# A binder for a TonB-dependent receptor, replacement by replacement

Let's start with Glu48 on the target, a negative charge on a loop with greasy neighbors: Pro49, Leu50, Ala51 and, close by, Leu68. A binder landing here has to satisfy that charge and cover the grease as well. The target is a TonB-dependent receptor from Lutibacter, possibly one domain of it; such receptors import scarce nutrients across the bacterial outer membrane.

Nothing here comes from the bench: the structures, the contacts and the effects on binding are all computed predictions.

The target chain: MRLLVTTFLIFTSTFLYSQSFEVSSFFSDAPKNGKIEGVVLDNEVDNEPLAFATITVKNTDFETNSDLDGSFSFNLKPGNYILEVQFLGYEIIELHNVAVVAGNTLSIKQKLKALTLNTDISQVN

The starting binder, 66 residues: SKAAIVEGTKRRFPDFKEKNRQEVEQIENSGDENAAEKAKKKRAEFAVLEEEFRKMLERVIEVAAQ

Structure prediction before any mutation:
Amino acid sequence: MRLLVTTFLIFTSTFLYSQSFEVSSFFSDAPKNGKIEGVVLDNEVDNEPLAFATITVKNTDFETNSDLDGSFSFNLKPGNYILEVQFLGYEIIELHNVAVVAGNTLSIKQKLKALTLNTDISQVN
Amino acid sequence: SKAAIVEGTKRRFPDFKEKNRQEVEQIENSGDENAAEKAKKKRAEFAVLEEEFRKMLERVIEVAAQ
Repeated sequence: MRLLVTTFLIFTSTFLYSQSFEVSSFFSDAPKNGKIEGVVLDNEVDNEPLAFATITVKNTDFETNSDLDGSFSFNLKPGNYILEVQFLGYEIIELHNVAVVAGNTLSIKQKLKALTLNTDISQVN
Repeated sequence: SKAAIVEGTKRRFPDFKEKNRQEVEQIENSGDENAAEKAKKKRAEFAVLEEEFRKMLERVIEVAAQ
């Protein structure tokens, strides 16, 4: 019988791959900062927002909570960031290569999957 | 809508608690010689997280009522 330990590890890595980016650009003033806007959604029930999820910009002091509609935003210097998205009872997602460009807004829709206890897949190592 | 968000959050809490209980049960049934001690520690961790969830639910209800 083959151990399904990879299911747990795949679960954590597949959450990192579930991201899609939409970039919209509008020039007004040429500010030093760019903006990230996003929404945190429940993967278990499509389009339901996750209110008060925690979004952290790793290796910085920036952290925010999603609003009642699941929305969040950051105003950051240009650069590449890692965002960590957390909600109690849900798997933690890291969003890698989040590129902030001066004067631009990056839009993110991030679904989180509820932690599951699958007796067929939950393997003890 | 605000009502749907409140209902979604209310629904998530018992699901969260049940999953926590099931994880402790799996530890208890793991056959590990330290299973009881690990289960006790995990149960204490979940009690803290469940209280945090309860407080978050209160905030959702409060904000939605505004």

Two binder helices do the work. On helix 1, Ile5 covers the target's Pro49 and Leu68, Arg11 and Arg12 pair with its acids, Phe16 meets Leu88 and Gly89, and Lys19 and Gln22 reach Leu115 and Leu117. On helix 2, Phe53 meets Leu88, while Met56, Arg59 and Val60 gather around Phe52. Each mutant is built on the best design so far.

## Arg11 to Ala

Binder Arg11 forms a salt bridge with the target's Glu48. Entry: Arg11 to Ala, binder against the target, a predicted large regression from the best design so far, which stays as it is. The model no longer settles on a reliable complex. Alanine has no charge to offer Glu48, and that is the likely reason.

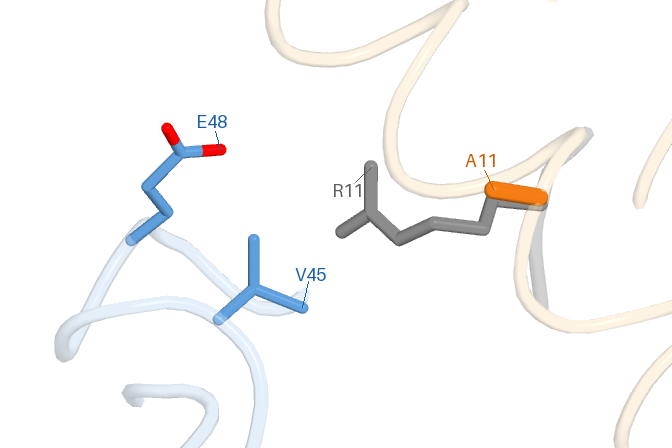
Arg11 to Ala beside the target's Val45 and Glu48, with the old side chain gray, the new one orange and the target's residues blue. Throughout, dashed lines are the polar contacts of just the one model drawn; a bond that most other predictions lack is treated as absent in the text.

## Lys19 to Glu

Binder Lys19 uses its side chain to hydrogen-bond the target's backbone at Leu115, and it also rests against that leucine. In the event of Lys19 to Glu, affinity for the target will probably decrease, and steeply; we keep the best design so far. Again no dependable complex emerges. The reversed charge probably suits this leucine-rich patch poorly.

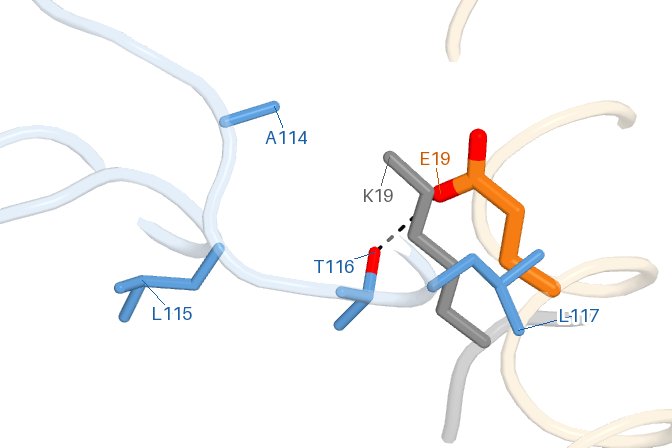
Lys19 to Glu near the target's Leu115, Thr116 and Leu117.

## Lys2 to Asp, Ile5 to Val, Arg59 to Ile

Three replacements arrive together. Binder Lys2 only grazes the target's Leu68, Ile5 covers Pro49 and Leu68, and Arg59 lies against Phe52. If you make all three in this binder, predicted binding to the target goes down sharply, so none is carried forward. The predicted complex loses its definition, and we can't say which replacement is responsible.

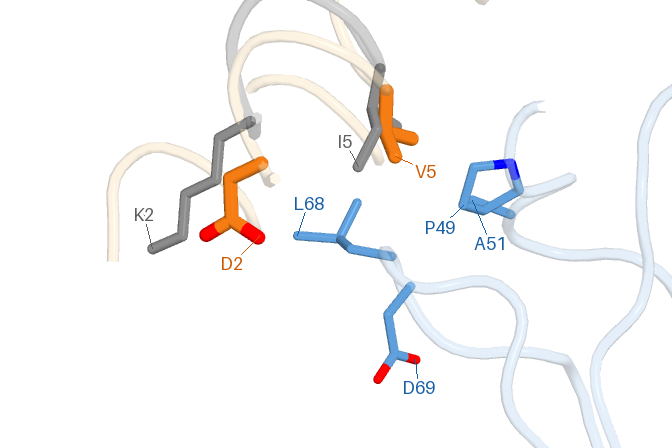
Ile5 to Val and Lys2 to Asp near the target's Pro49, Ala51, Leu68 and Asp69.

## Ile5 to His

Now binder Ile5 changes alone, giving up a greasy side chain that sits on the target's Pro49 and Leu68. For the Ile5 to His mutant, predicted affinity falls far below the best design so far, which stands. No trustworthy placement remains. Histidine is more polar than isoleucine, probably a poor match for this greasy spot.

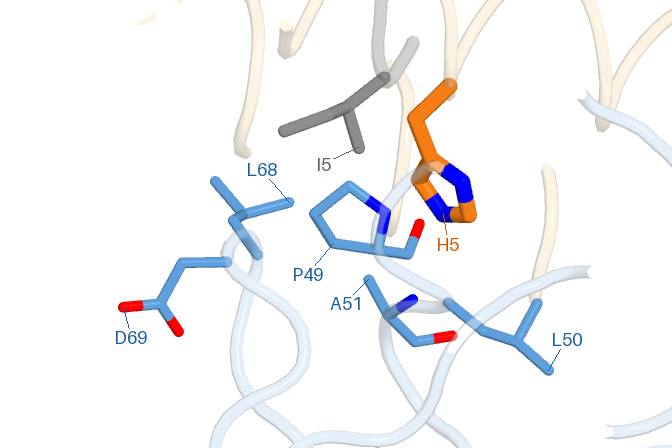
Ile5 to His among the target's Pro49, Leu50, Ala51 and Leu68.

## Gly8 to Lys

Binder Gly8 has no side chain and just brushes the target's Glu48. Entry: Gly8 to Lys, a predicted large regression from the best design so far, which we retain. The pose becomes uncertain. This one is awkward, because a positive charge near Glu48 sounds attractive. Perhaps the long side chain is too bulky here, but the contacts don't settle it.

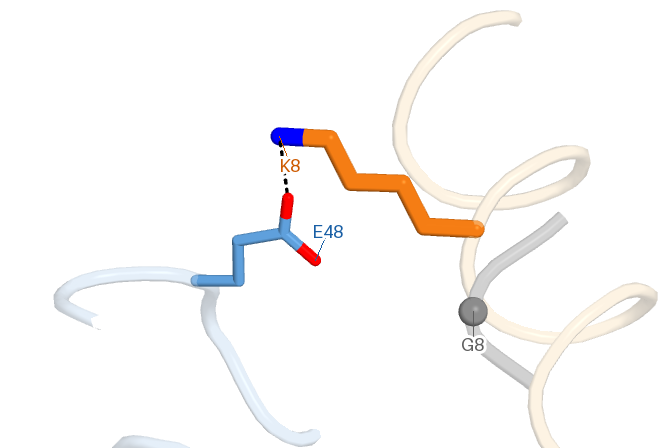
Gly8 to Lys beside the target's Glu48.

## Ile5 to Asp

Back to binder Ile5 and its contacts with the target's Pro49 and Leu68. In the event of Ile5 to Asp, affinity will probably decrease, again by a large margin, and the best design so far is unchanged. The complex can't be placed with confidence. A negative charge is likely costly against a greasy surface.

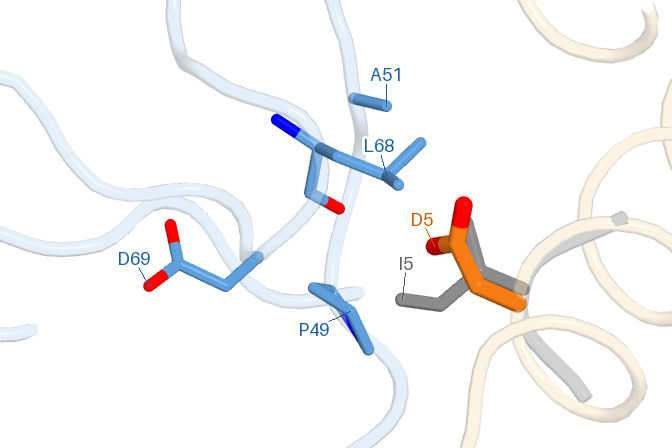
Ile5 to Asp, laid onto the earlier design's pose, near the target's Pro49, Ala51 and Leu68.

## Arg12 to Ile, Glu52 to Ile, Met56 to Gln

Binder Arg12 is the busiest residue we have: it salt-bridges the target's Asp42 and Glu48 and lies against Leu50, Phe87 and Tyr90. Glu52 skims Leu88, and Met56 covers Phe52 and Phe87. If you make all three replacements, predicted binding goes down a great deal, and they are dropped. No firm interface is left to read. Losing Arg12's charge may well contribute, but the three changes can't be separated.

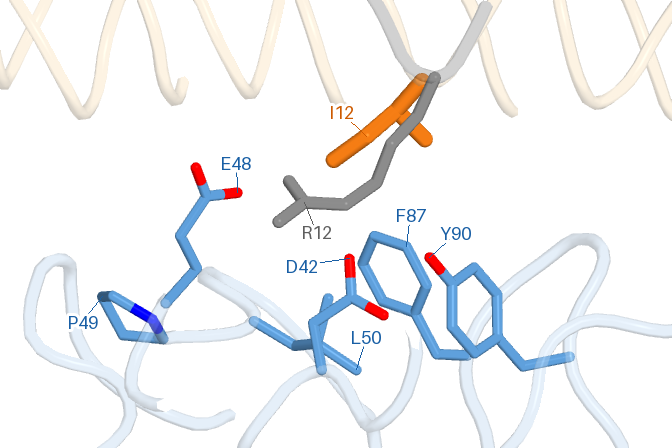
Arg12 to Ile, laid onto the earlier design's pose, near the target's Asp42, Glu48, Phe87 and Tyr90.

## Arg59 to Glu

On helix 2, binder Arg59 lies along the target's Phe52. For the Arg59 to Glu mutant, predicted affinity falls far below the best design so far, which remains our base. The modelled complex is no longer reliable. A negative charge is probably unwelcome against that aromatic ring.

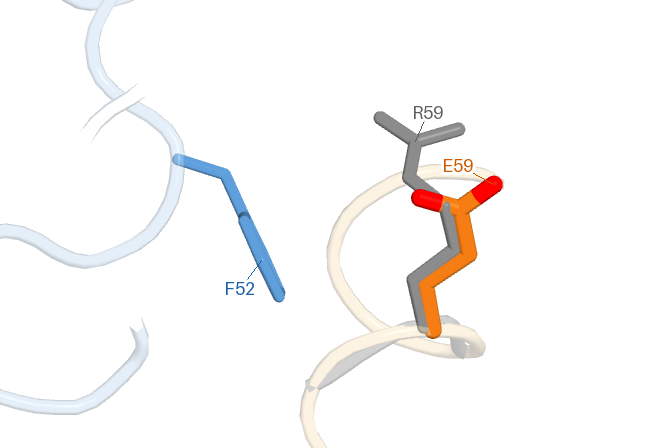
Arg59 to Glu, laid onto the earlier design's pose, beside the target's Phe52.

## Glu52 to Gln

Binder Glu52 makes only slight contact with the target's Leu88, and glutamine is nearly the same size without the charge. Entry: Glu52 to Gln, a predicted large regression from the best design so far, which is kept. The pose is lost. So small a contact doesn't explain so large an effect, and I'd leave the cause open.

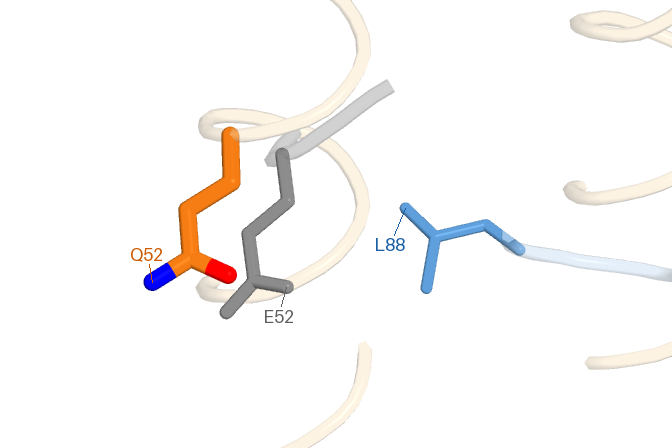
Glu52 to Gln beside the target's Leu88.

## Glu23 to Tyr

Farther along helix 1, binder Glu23 merely grazes the target's Leu117. In the event of Glu23 to Tyr, affinity for the target will probably increase, so this mutant becomes the best design so far. Tyr23 now lies against the target's Ile121. The likely gain is an aromatic surface where a charge had little to do.

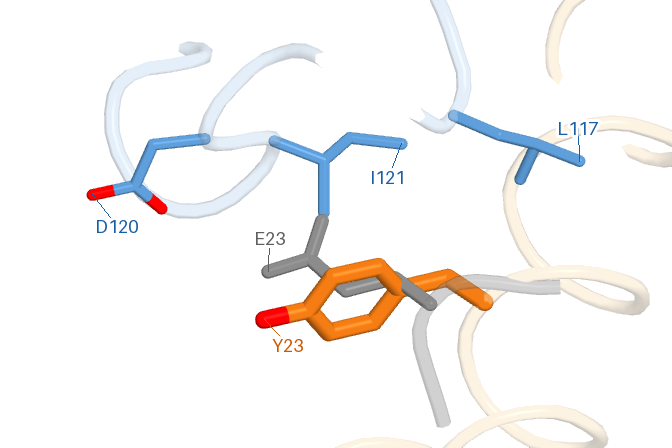
Glu23 to Tyr near the target's Leu117, Asp120 and Ile121.

## Lys19 to Phe

We return to binder Lys19, with its side-chain hydrogen bond to the target's backbone at Leu115. If you make Lys19 to Phe in this binder, predicted binding goes up, and the replacement is carried forward. Phe19 covers the target's Leu115, Thr116 and Leu117, while Tyr23 shifts its contact from Ile121 to Leu117. Greasy aromatic surface probably repays the lost hydrogen bond.

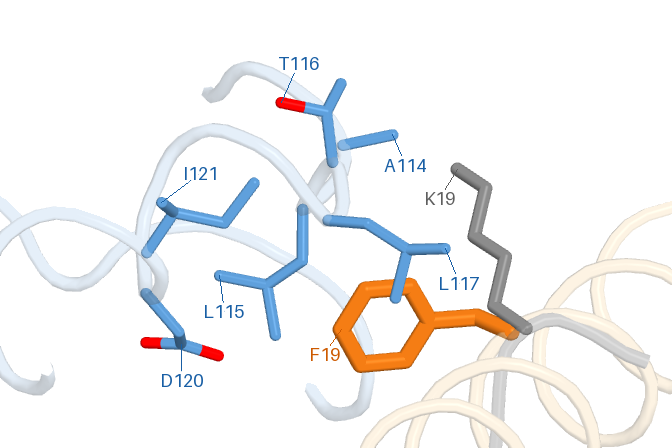
Lys19 to Phe near the target's Leu115, Thr116, Leu117 and Ile121.

## Ile5 to Lys, Tyr23 to Trp, Arg59 to Met

Another triple. Binder Ile5 covers the target's Pro49 and Leu68, Tyr23 sits on Leu117, and Arg59 lies on Phe52. For this mutant, predicted affinity falls far below the best design so far, which holds its place. No settled complex appears. A charged lysine at position 5 is a plausible suspect, but nothing here isolates it.

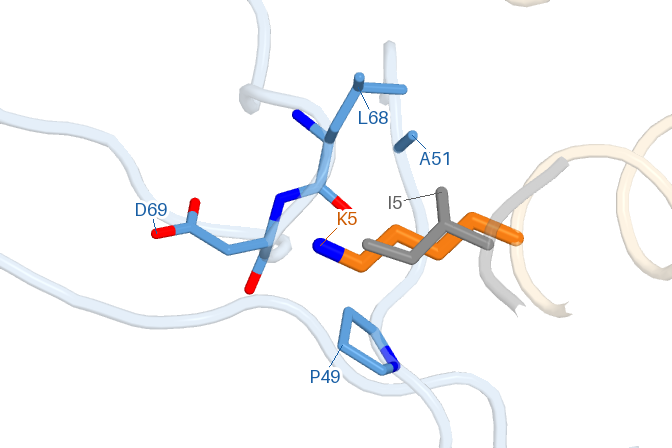
Ile5 to Lys near the target's Pro49, Ala51, Leu68 and Asp69.

## Phe16 to Leu, Tyr23 to Met, Val63 to Glu

Binder Phe16 meets the target's Leu88 and Gly89, Tyr23 sits on Leu117, and Val63 touches Phe52 and Leu68. Entry: all three replacements together, a predicted large regression from the best design so far, which is unaltered. This time we can read the contacts. Leu16 keeps only a light touch on Gly89, Met23 reaches Leu117 and Ile121, and Glu63 holds both of Val63's contacts. The reduced cover at position 16 may matter, as may the new charge at 63; the blame can't be divided.

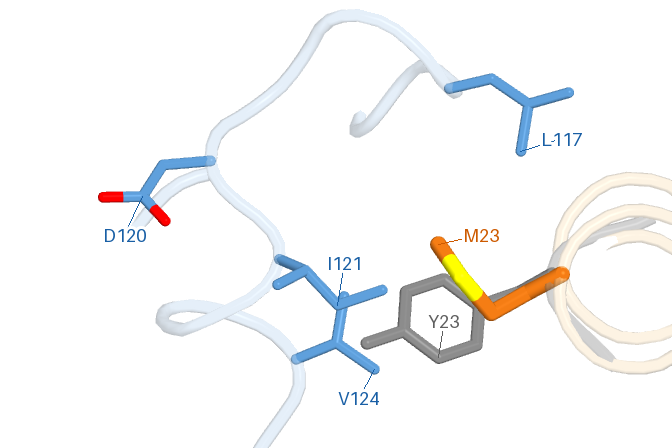
Tyr23 to Met near the target's Leu117, Asp120, Ile121 and Val124.

## Phe19 to Met

Binder Phe19 covers the target's Leu115, Thr116 and Leu117. In the event of Phe19 to Met, affinity will probably decrease, and heavily, so phenylalanine stays. Met19 keeps both leucines but lets go of Thr116. Methionine is greasy but not aromatic, and that difference is my best guess at the reason.

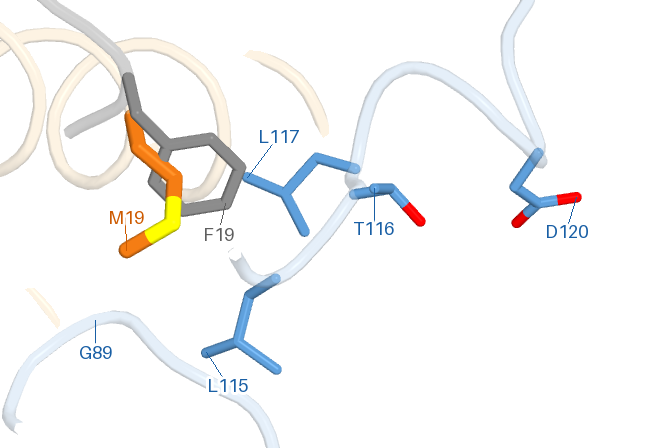
Phe19 to Met near the target's Leu115, Thr116, Leu117 and Asp120.

## Gly8 to Ala

Binder Gly8 still just brushes the target's Glu48. If you make Gly8 to Ala in this binder, predicted binding stays about level, and the best design so far keeps its glycine. Ala8 makes a fuller contact with Glu48. One small methyl group probably fits without adding much.

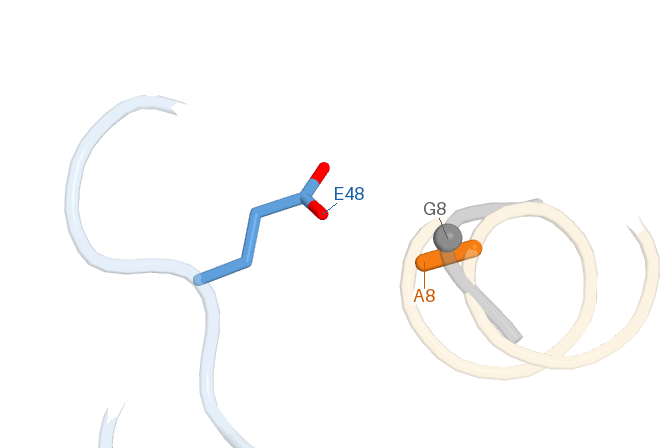
Gly8 to Ala beside the target's Glu48.

## Ala64 to Gln

Binder Ala64, on helix 2, lightly touches the target's Leu68. For the Ala64 to Gln mutant, predicted affinity falls far below the best design so far, which is kept. Gln64 finds no lasting contact of its own. Ile5 leaves Pro49 and Leu68 for Glu48, Lys2 lets go of Leu68, and Arg12 gains a hydrogen bond to Tyr90. The larger, polar side chain probably disturbs the greasy packing around it.

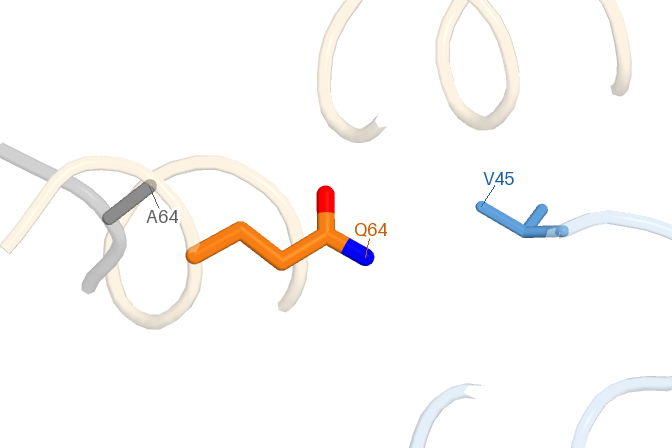
Ala64 to Gln near the target's Val45, with the old binder laid onto the new pose.

## Pro14 to Ala, Gln22 to Lys, Arg59 to Gln

Binder Pro14 has no lasting contact with the target, Gln22 now only skims Leu117, and Arg59 lies on Phe52. Entry: these three together, a predicted improvement on the best design so far, and all three are carried forward. Lys22 rests more fully on Leu117, Gln59 stays on Phe52, and Ala14 still touches nothing. The gain belongs to the set; no single replacement can claim it.

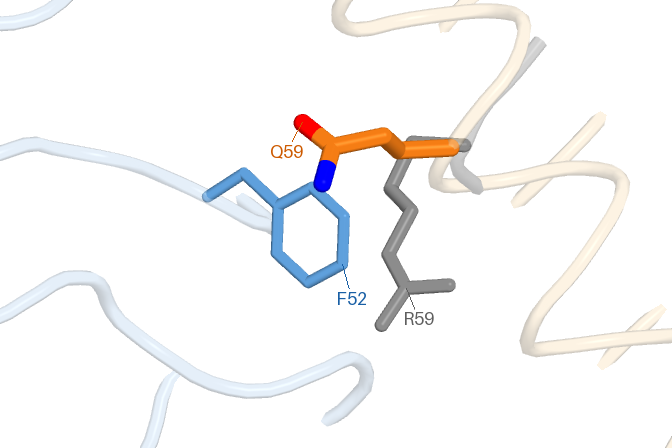
Arg59 to Gln beside the target's Phe52.

## Ile5 to Val, Met56 to Phe, Ala64 to Thr

Binder Ile5 covers the target's Pro49 and Leu68, Met56 covers Phe52 and Phe87, and Ala64 skims Leu68. In the event of all three, affinity will probably decrease by a large margin, and the best design so far stands. Val5 moves to Ala51, Phe52 and Leu68, while Phe56 and Thr64 keep their old contacts. Gln59 and Val63 both come off Phe52, and Val63 leaves Leu68 too. That lost packing probably hurts, whichever replacement causes it.

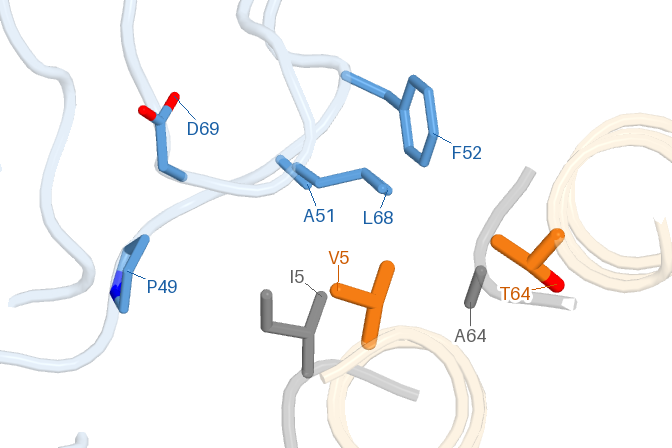
Ile5 to Val and Ala64 to Thr near the target's Pro49, Ala51, Phe52 and Leu68.

## Phe53 to Gln

Binder Phe53 covers the target's Phe87 and Leu88. If you make Phe53 to Gln in this binder, predicted binding goes down plainly, and phenylalanine is retained. Gln53 keeps Leu88 but loses Phe87. Farther off, Phe19 and Tyr23 let go of Asp120, and Gln26 of Ile121. A polar side chain is probably a weaker partner for Phe87.

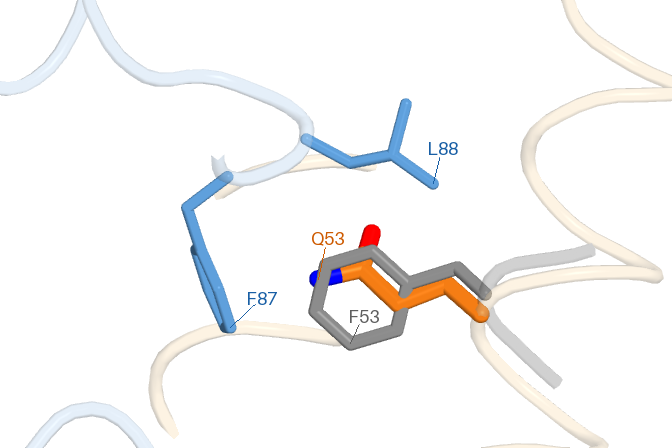
Phe53 to Gln near the target's Phe87 and Leu88.

## The design we end with

The overall best is the mutant that brought in Ala14, Lys22 and Gln59, on top of Tyr23 and Phe19. It is predicted to bind far better than the starting design, with a confidently modelled interface.

The final binder: SKAAIVEGTKRRFADFKEFNRKYVEQIENSGDENAAEKAKKKRAEFAVLEEEFRKMLEQVIEVAAQ

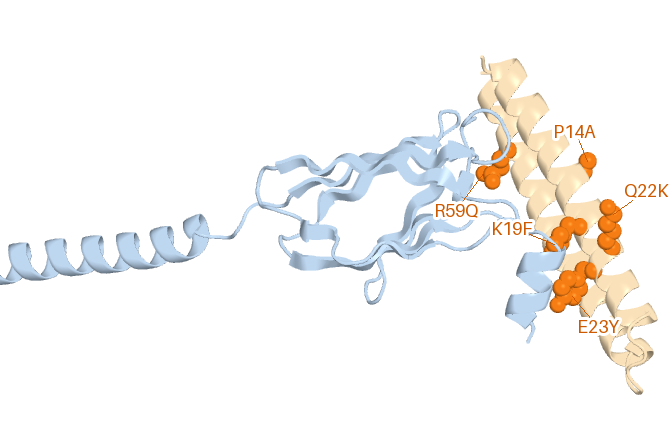
The whole final complex, with the target pale blue, the binder pale orange and the side chains that differ from the start as orange spheres.

## What this target wants from a binder

The predictions favor a positive charge at binder position 11, facing the target's Glu48. Arg12 appears to do similar work with Asp42 and Glu48, though it was only replaced in company.

At position 5 they favor isoleucine over the target's Pro49 and Leu68. Histidine and aspartate each look much worse alone; valine and lysine appear only in mixed mutants that also fall.

Along the target's Leu115 to Val124 stretch, they favor aromatics: phenylalanine at 19, ahead of lysine, methionine and glutamate, and tyrosine at 23, ahead of glutamate. Tryptophan and methionine at 23 remain unresolved.

On helix 2, they favor phenylalanine over glutamine at 53, and they warn against glutamate at 59, where glutamine is accepted as part of a winning set. Keep Glu52, even though its contacts don't say why. Keep positions 8 and 64 small: alanine is tolerated at 8, while lysine at 8 and glutamine at 64 are each predicted to cost a great deal.

In short, match the acids with arginine, cover the grease with grease, and avoid putting negative charge or extra bulk where the helices sit close.